# Editing a minibinder against an ESAT-6-like protein

Target, an ESAT-6-like protein from Pauljensenia hongkongensis: MAGMEVGAGAFDFAISTVNGSSDNLTRNLNAIRGVIEGARGIWKGAAAATFQQLMTEWDQDVNNTIKALTEYVDKLNDMKRGYASTEEEAASRLKRTTSAGDYSGSF

Starting minibinder, 79 residues: SMLEELREVARKMGRERFRKIVDALIDRFIPNPRLRRLSKKFAAESGEDGLALMALLVLKGSLSEEEARRMLDYIKRQA

Backbone model:
């Protein structure tokens, strides 16, 4: 059963955390959209115009944040793959030349 | 519903007192300066029903459902 390297586990934790944040934002966006639907037709005049502007901009802000988080997750996945490959290579070299104690420190 | 509960709090406290609660919620939970400004503008233009709606938006848009319920219960105790 192949285990993940300690460094790869740190990337998995970061990815999970960011995905959790993205999920929370999505739920909040759906909640906001539900409030908009329930409030439809309740207010008229200047307050209604300001409400529509606020809802439009809030929706846009949340969507932009989710997009940025998605891009960040993509980067973390790329880093994880590069890190795992490098660590496997380093570990293979160290088996031949160093004590396990010297290798175990920093990950 | 949470909206009906907030409308009742607004009615009991009156617009001026409840507006202060809404402003505090906006300051605490909306970090984006543009959204914060628009939220306060809406609140300034609103009566009790609009203020209740604004409070609902902050709670639902910023918090988990459990956190929103706890905050609402806290707000109700202020009335």
């Amino acid at each position: 059963m192949a285990g993940m390297e300690v460094g790869a586990g740190a990337f998995d934790f970061a990815i999970s955390t960011v995905n959790g944040s993205s999920d929370n934002l999505t739920r909040n966006l759906n909640a906001i959209r539900g409030v908009i639907e329930g409030a439809r037709g309740i207010w008229k005049g200047a307050a209604a115009a300001t409400f529509q502007q606020l809802m439009t901009e809030w929706d846009q802000d949340v969507n932009n944040t989710i997009k940025a988080l998605t891009e960040y997750v993509d980067k973390l996945n790329d880093m994880k793959r590069g890190y795992a490959s490098t660590e496997e290579e380093a570990a293979s070299r160290l088996k031949r030349t160093t004590s396990a104690g010297d290798y175990s420190g920093s990950f | 519903s949470m909206l009906e509960e907030l409308r009742e709090v607004a009615r009991k406290m009156g617009r001026e007192r409840f507006r202060k609660i809404v402003d505090a919620l906006i300051d605490r939970f909306i970090p984006n300066p543009r959204l914060r400004r628009l939220s306060k503008k809406f609140a300034a233009e609103s009566g009790e029903d609009g203020l209740a709606l604004m409070a609902l938006l902050v709670l639902k848009g910023s918090l988990s459902e459990e956190e929103a319920r706890r905050m609402l219960d806290y707000i109700k105790r202020q009335a």

The site was a largely helical surface with a loop at target residues 42–44. Target Val35, Trp43, Phe51, Leu54, Met55 and Trp58 formed a hydrophobic patch, bordered by polar Thr50, Glu57 and Asp61. The binder met it mainly with helices 3 and 4.

Nothing was measured in a lab: all structures and outcomes were computed predictions. Each round edited the incumbent, the best design so far, and was compared with it.

## Round 1: E45V/K60S

The interface after E45V/K60S was plausibly far less stable. Binder Glu45 had packed against target Ala46 and Ala47 and hydrogen-bonded to Thr50, while binder Lys60 had rested on target Ala31. Valine cannot make that side-chain bond and serine has little reach, so either may have contributed. No reliable pose emerged.

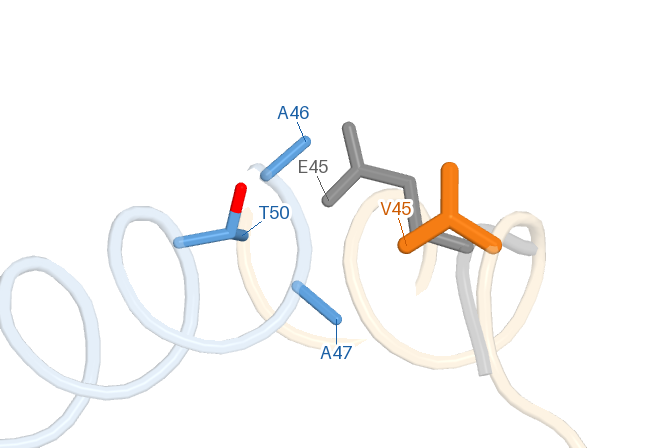
E45V, overlaid on the earlier pose, near target Ala46, Ala47 and Thr50, with the old side chain gray, the new one orange and target residues blue. Here and below, any dashes link polar atoms that lie close in one sampled model; the description keeps to bonds found in a majority of the models.

## Round 2: L38Y/L57M

The L38Y/L57M change seemed to hurt predicted binding. Binder Tyr38 kept leucine's contacts with target Gln53, Leu54 and Glu57. Binder Met57 still met target Met55 and Trp58, but traded Val35 and Phe51 for Leu54. The flexible methionine may have filled the patch less well, though the edits were not separated.

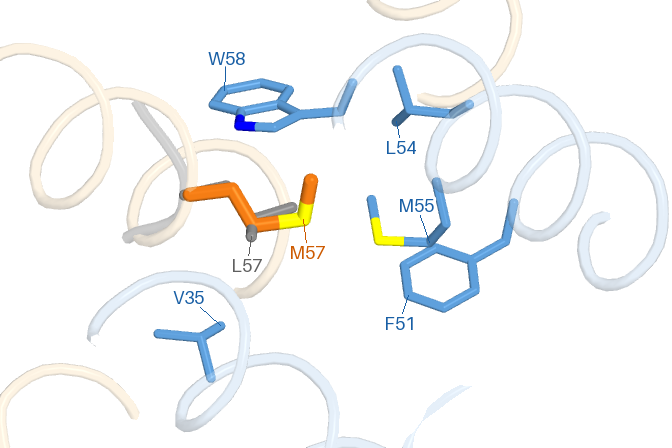
L57M among target Val35, Phe51, Leu54, Met55 and Trp58.

## Round 3: K41T/D49I/L63T

The K41T/D49I/L63T variant was predicted to lose much affinity, and its placement became uncertain. Binder Lys41 had packed on target Thr50, which a short threonine might not reach. Binder Asp49 had no steady contact and Leu63 only grazed target Asn28, so the old contacts said little about those edits.

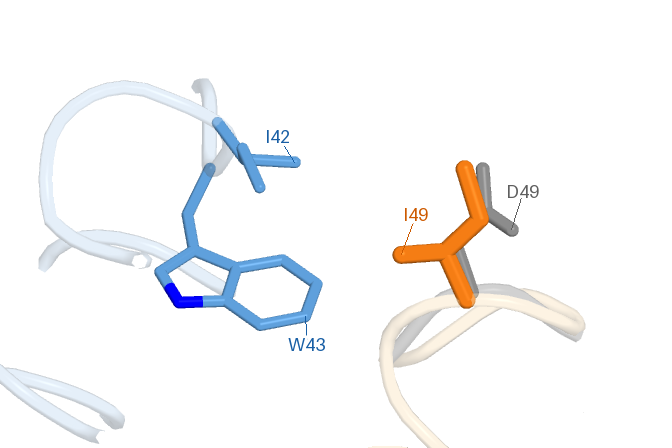
D49I near target Ile42 and Trp43.

## Round 4: L35K/D49L/L56K

Following L35K/D49L/L56K, the modelled complex was far less stable, with no dependable pose. Binder Leu35 had lain against target Glu57, Trp58 and Asp61, and binder Leu56 against target Val35. Despite the nearby acids, the lysines probably brought charge where hydrophobic packing was needed. Binder position 49 had no regular partner to lose.

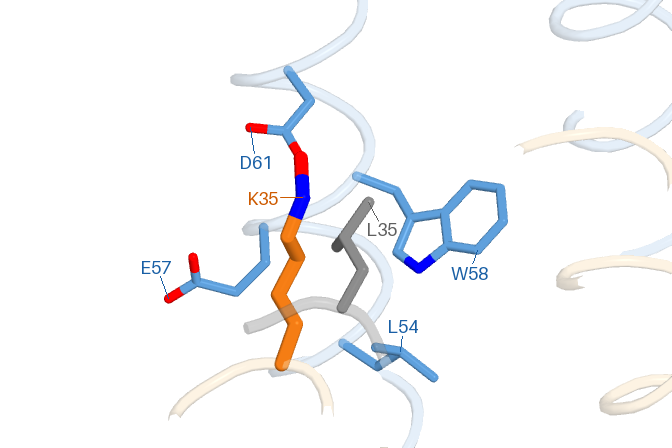
L35K beside target Leu54, Glu57, Trp58 and Asp61.

## Round 5: L38F/K41A

The interface after L38F/K41A was plausibly much weaker, and could not be modelled with confidence. Binder Leu38 had fitted against target Gln53, Leu54 and Glu57, where a rigid ring may have been awkward. Alanine at binder position 41 also removed the chain that had covered target Thr50.

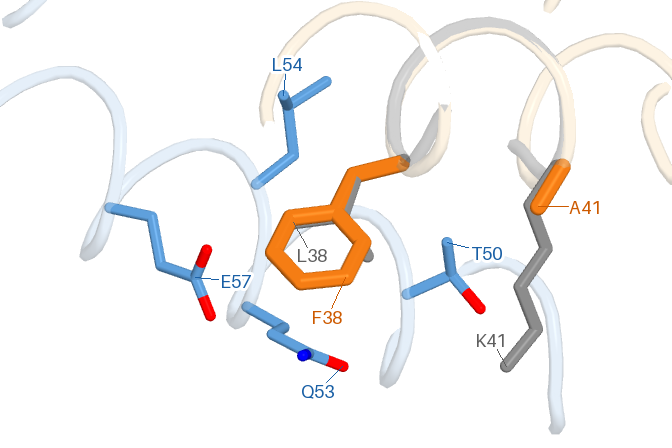
L38F/K41A, overlaid on the earlier pose, near target Thr50, Gln53, Leu54 and Glu57.

## Round 6: I30L/L57V

The I30L/L57V change seemed to help predicted binding, and the variant became the incumbent. Binder Leu30 lay on target Trp58, as isoleucine had. Binder Val57 kept leucine's partners, target Val35, Phe51, Met55 and Trp58. Unchanged contacts did not explain the gain, though a smaller side chain may have seated more easily.

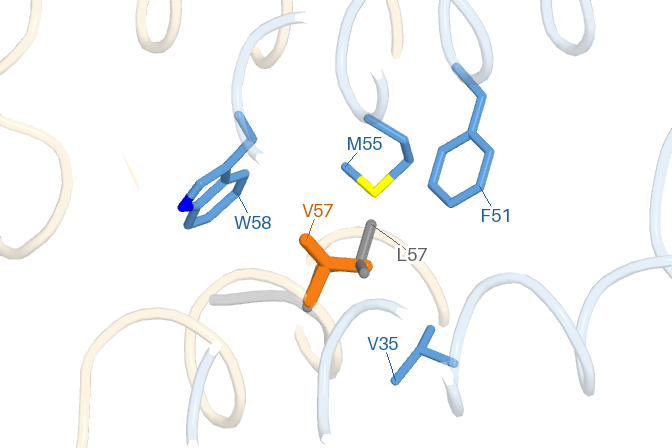
L57V against target Val35, Phe51, Met55 and Trp58.

## Round 7: E45L/D49E/K60H

The E45L/D49E/K60H variant lost much of its predicted affinity and had no clear placement. Leucine could not replace binder Glu45's hydrogen bond to target Thr50, and histidine may have suited target Ala31 less well than binder Lys60 had. Binder Asp49 had only brushed target Ile42.

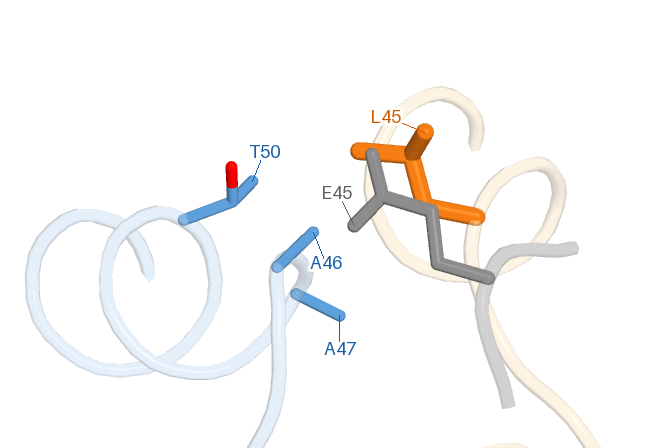
E45L near target Ala46, Ala47 and Thr50.

## Round 8: L35I/S39G/V57N

Following L35I/S39G/V57N, the complex was predicted to be far less stable, and its pose was unresolved. Asparagine put a polar amide where binder Val57 had met the hydrophobic patch, a likely penalty. Isoleucine reshaped the side chain facing target Glu57 and Trp58. Glycine, replacing a serine that skimmed target Leu54, may have loosened binder helix 3.

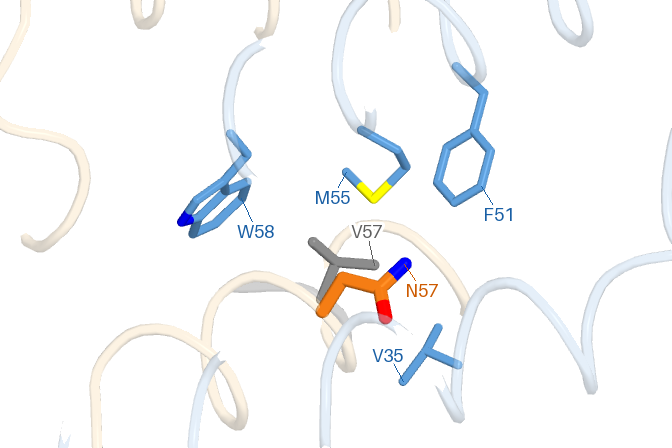
V57N, overlaid on the earlier pose, among target Val35, Phe51, Met55 and Trp58.

## Round 9: E45Q/L56K/G61L

The interface after E45Q/L56K/G61L was plausibly far less stable, with no trustworthy pose. Binder Gly61 had made a backbone hydrogen bond to target Asn28, a close approach that leucine might obstruct. Lysine again replaced the leucine facing target Val35. Glutamine could in principle still bond to target Thr50, so the role of binder Glu45's charge remained open.

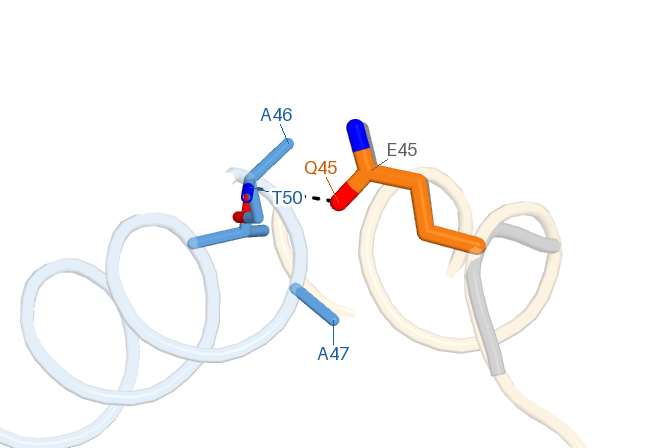
E45Q near target Ala46, Ala47 and Thr50.

## Round 10: F42I/L53I

The F42I/L53I change seemed to hurt predicted binding badly. Binder Ile42 kept target Thr50 and Phe51 but exchanged Ala47 for Trp43 and Leu54. Binder Ile53 kept target Ala39 and Trp43 but lost Phe51. Elsewhere, binder Glu45 lost its packing on target Ala47 and its bond to Thr50, suggesting that this end of the interface had shifted, perhaps for lack of the phenylalanine ring.

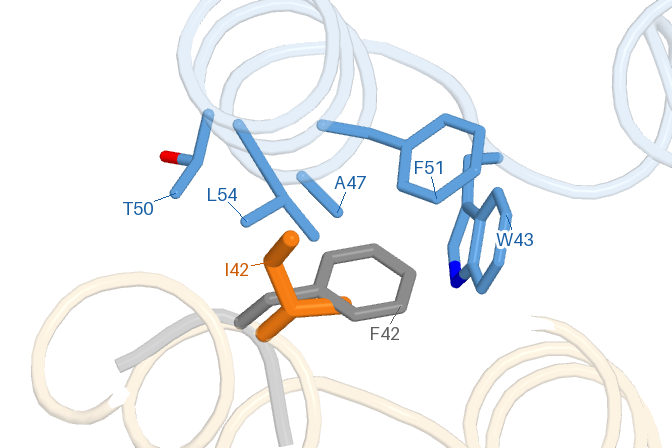
F42I among target Trp43, Ala47, Thr50, Phe51 and Leu54.

## Round 11: G47D/G50Q

The G47D/G50Q variant gained predicted affinity and became the incumbent. Neither binder glycine had held a steady contact. The new Gln50 packed on target Ile42 and hydrogen-bonded to the backbone of target Ile42 and Lys44, while binder Asp47 barely reached Lys44. An amide suits the exposed backbone of a loop, making Gln50 the likelier contributor, although it was not tested alone. Binder Leu53 also picked up target Ile42, and binder Val57 reached target Ile32.

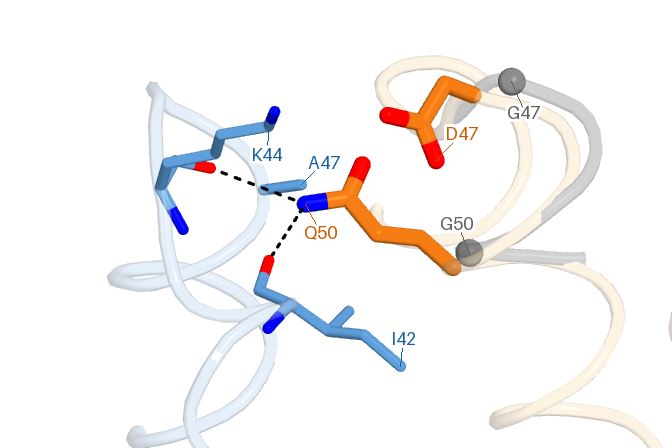
G50Q and G47D beside target Ile42, Lys44 and Ala47.

## Round 12: K41Y/Q50F/V58L

Following K41Y/Q50F/V58L, the modelled complex was much less stable and could not be placed reliably. Phenylalanine lacked the amide with which binder Gln50 had held the target loop, a plausible cost. Bulk also grew at binder position 41, facing target Thr50, and at 58, which had only grazed target Trp58.

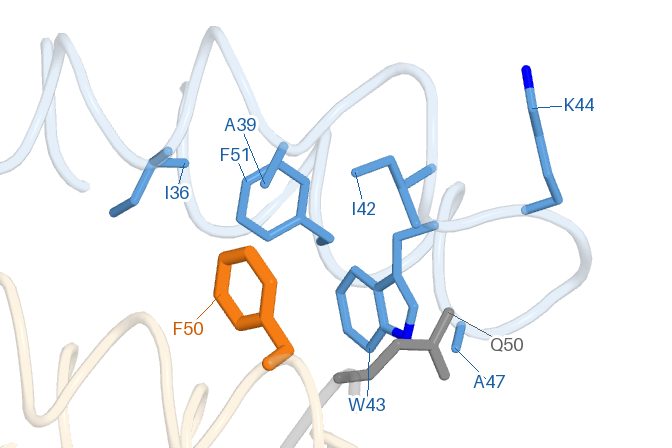
Q50F near target Ala39, Ile42, Trp43 and Lys44.

## Round 13: V58I/L63Q

The interface after V58I/L63Q was plausibly far weaker, and no firm pose was found. Binder Val58 and Leu63 had made only glancing contact with target Trp58 and Asn28, respectively. Those contacts did not explain so large a drop; the binder's own packing may have been disturbed.

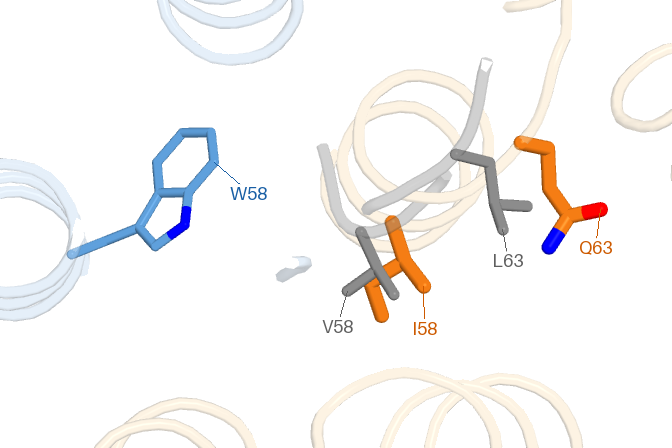
L63Q and V58I with target Trp58.

## Round 14: Q50W/L53F/V57L

The Q50W/L53F/V57L change seemed to hurt greatly, leaving the predicted pose uncertain. Tryptophan replaced binder Gln50's loop-binding amide, and phenylalanine enlarged the side chain against target Ala39, Ile42 and Trp43. Leucine at binder position 57 had been accommodated in the starting design, but together these larger residues may have crowded the interface.

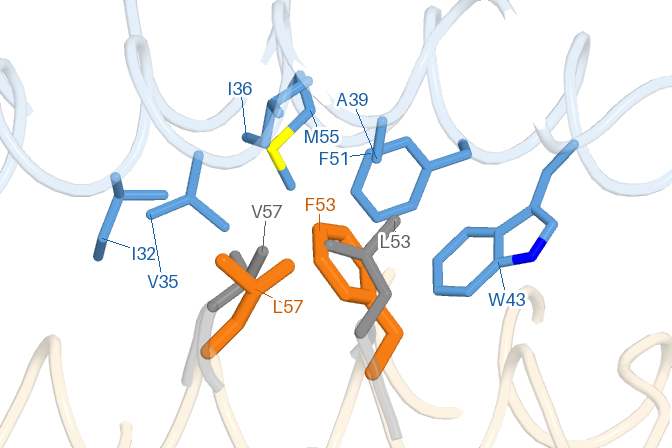
V57L and L53F near target Ile32, Val35, Ala39, Trp43 and Phe51.

## Round 15: R34K/K41N/G61N

The R34K/K41N/G61N variant was expected to lose much affinity, and had no convincing pose. Binder Arg34 had formed a salt bridge with target Glu57; lysine kept the charge but changed the geometry. The asparagines shortened the side chain facing target Thr50 and added one where binder Gly61 had approached target Asn28. Any of these could have mattered.

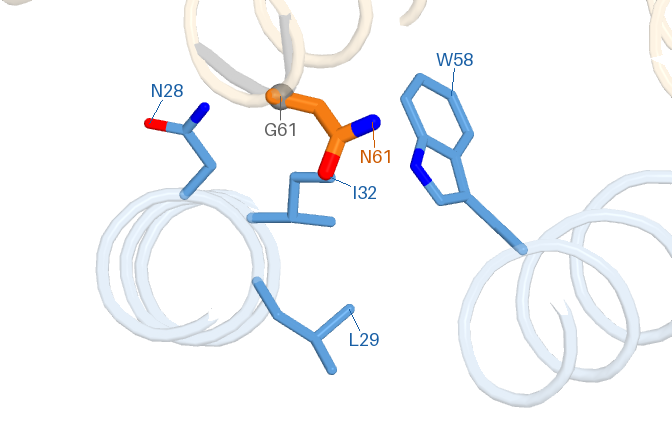
G61N, overlaid on the earlier pose, near target Asn28, Leu29, Ile32 and Trp58.

## Round 16: E45T/V57Y

Following E45T/V57Y, the computed complex was far less stable and its arrangement unclear. Tyrosine was probably too large for the space binder Val57 had filled among target Ile32, Phe51, Met55 and Trp58. Threonine may have been too short to keep binder Glu45's bond to target Thr50.

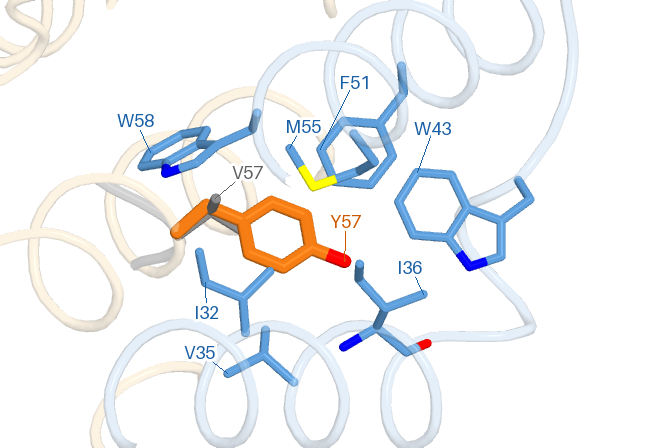
V57Y, overlaid on the earlier pose, among target Ile32, Phe51, Met55 and Trp58.

## Round 17: S46A/L53V/S62T

The interface after S46A/L53V/S62T was plausibly more stable, and this variant became the incumbent. Binder Val53 kept target Ala39, Ile42 and Trp43. Binder Thr62 packed on target Trp58, which serine had only brushed, while binder Ala46 stayed marginal at target Ala47. Binder Leu35, Phe42 and Val57 gained target Leu54, Trp43 and Val35, respectively. This suggested closer seating, though no single edit could be credited.

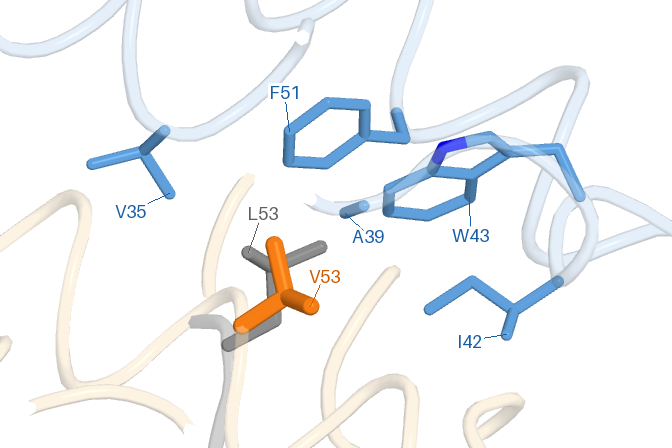
L53V among target Val35, Ala39, Ile42, Trp43 and Phe51.

## Round 18: L3I/L30F/L56R

The L3I/L30F/L56R change seemed to hurt predicted binding severely. Binder Phe30 still met target Trp58 and binder Arg56 still met target Val35, while binder Ile3 newly grazed target Ala39. However, binder Leu35 lost target Asp61, binder Val57 lost target Phe51, and binder Gly61 lost its bond to target Asn28. The larger side chains may have displaced the binder.

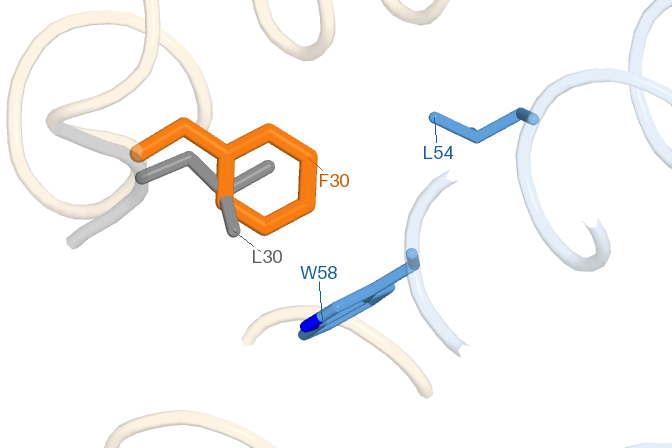
L30F beside target Leu54 and Trp58.

## The resulting design

The best design came from round 17 and carried I30L/S46A/G47D/G50Q/L53V/L57V/S62T. Its modelled interface was confident, and it was predicted to bind far better than the start.

Final sequence: SMLEELREVARKMGRERFRKIVDALIDRFLPNPRLRRLSKKFAAEADEDQLAVMALVVLKGTLSEEEARRMLDYIKRQA

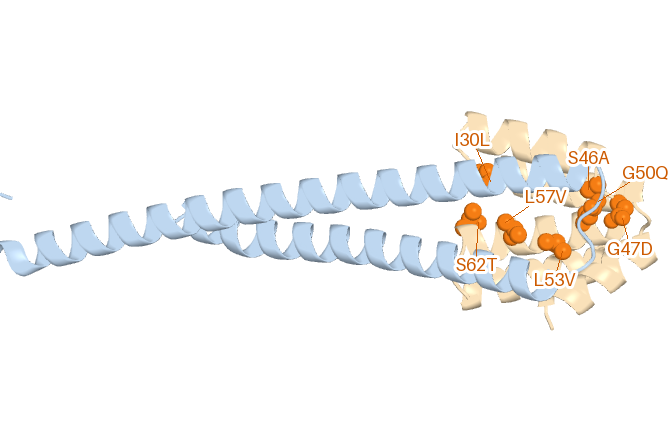
The final complex, target pale blue and binder pale orange, with side chains that differ from the start as orange spheres.

## What the target wants

The predictions favored compact hydrophobic side chains on the central patch: binder Val57 against target Ile32, Val35, Phe51, Met55 and Trp58, and binder Val53 against target Ala39, Ile42 and Trp43. Around them, the favored design had leucines at binder positions 30, 35, 38 and 56, Phe42 against target Trp43 and Phe51, and Thr62 on target Trp58.

At the rim, they favored polar partners with enough reach: binder Gln50 for the target loop's backbone, Glu45 and Lys41 for target Thr50, Arg34 for target Glu57, and the never-edited Asn32 for target Asp61. Binder Gly61 appeared to leave room for a backbone bond to target Asn28.

They disfavored variants with new aromatic rings at binder positions 30, 38, 41, 50, 53 or 57, positive charge at 35 or 56, a polar amide at 57, or replacements for Glu45 or Gly61. Because every round combined edits, these preferences remained inferences about individual positions.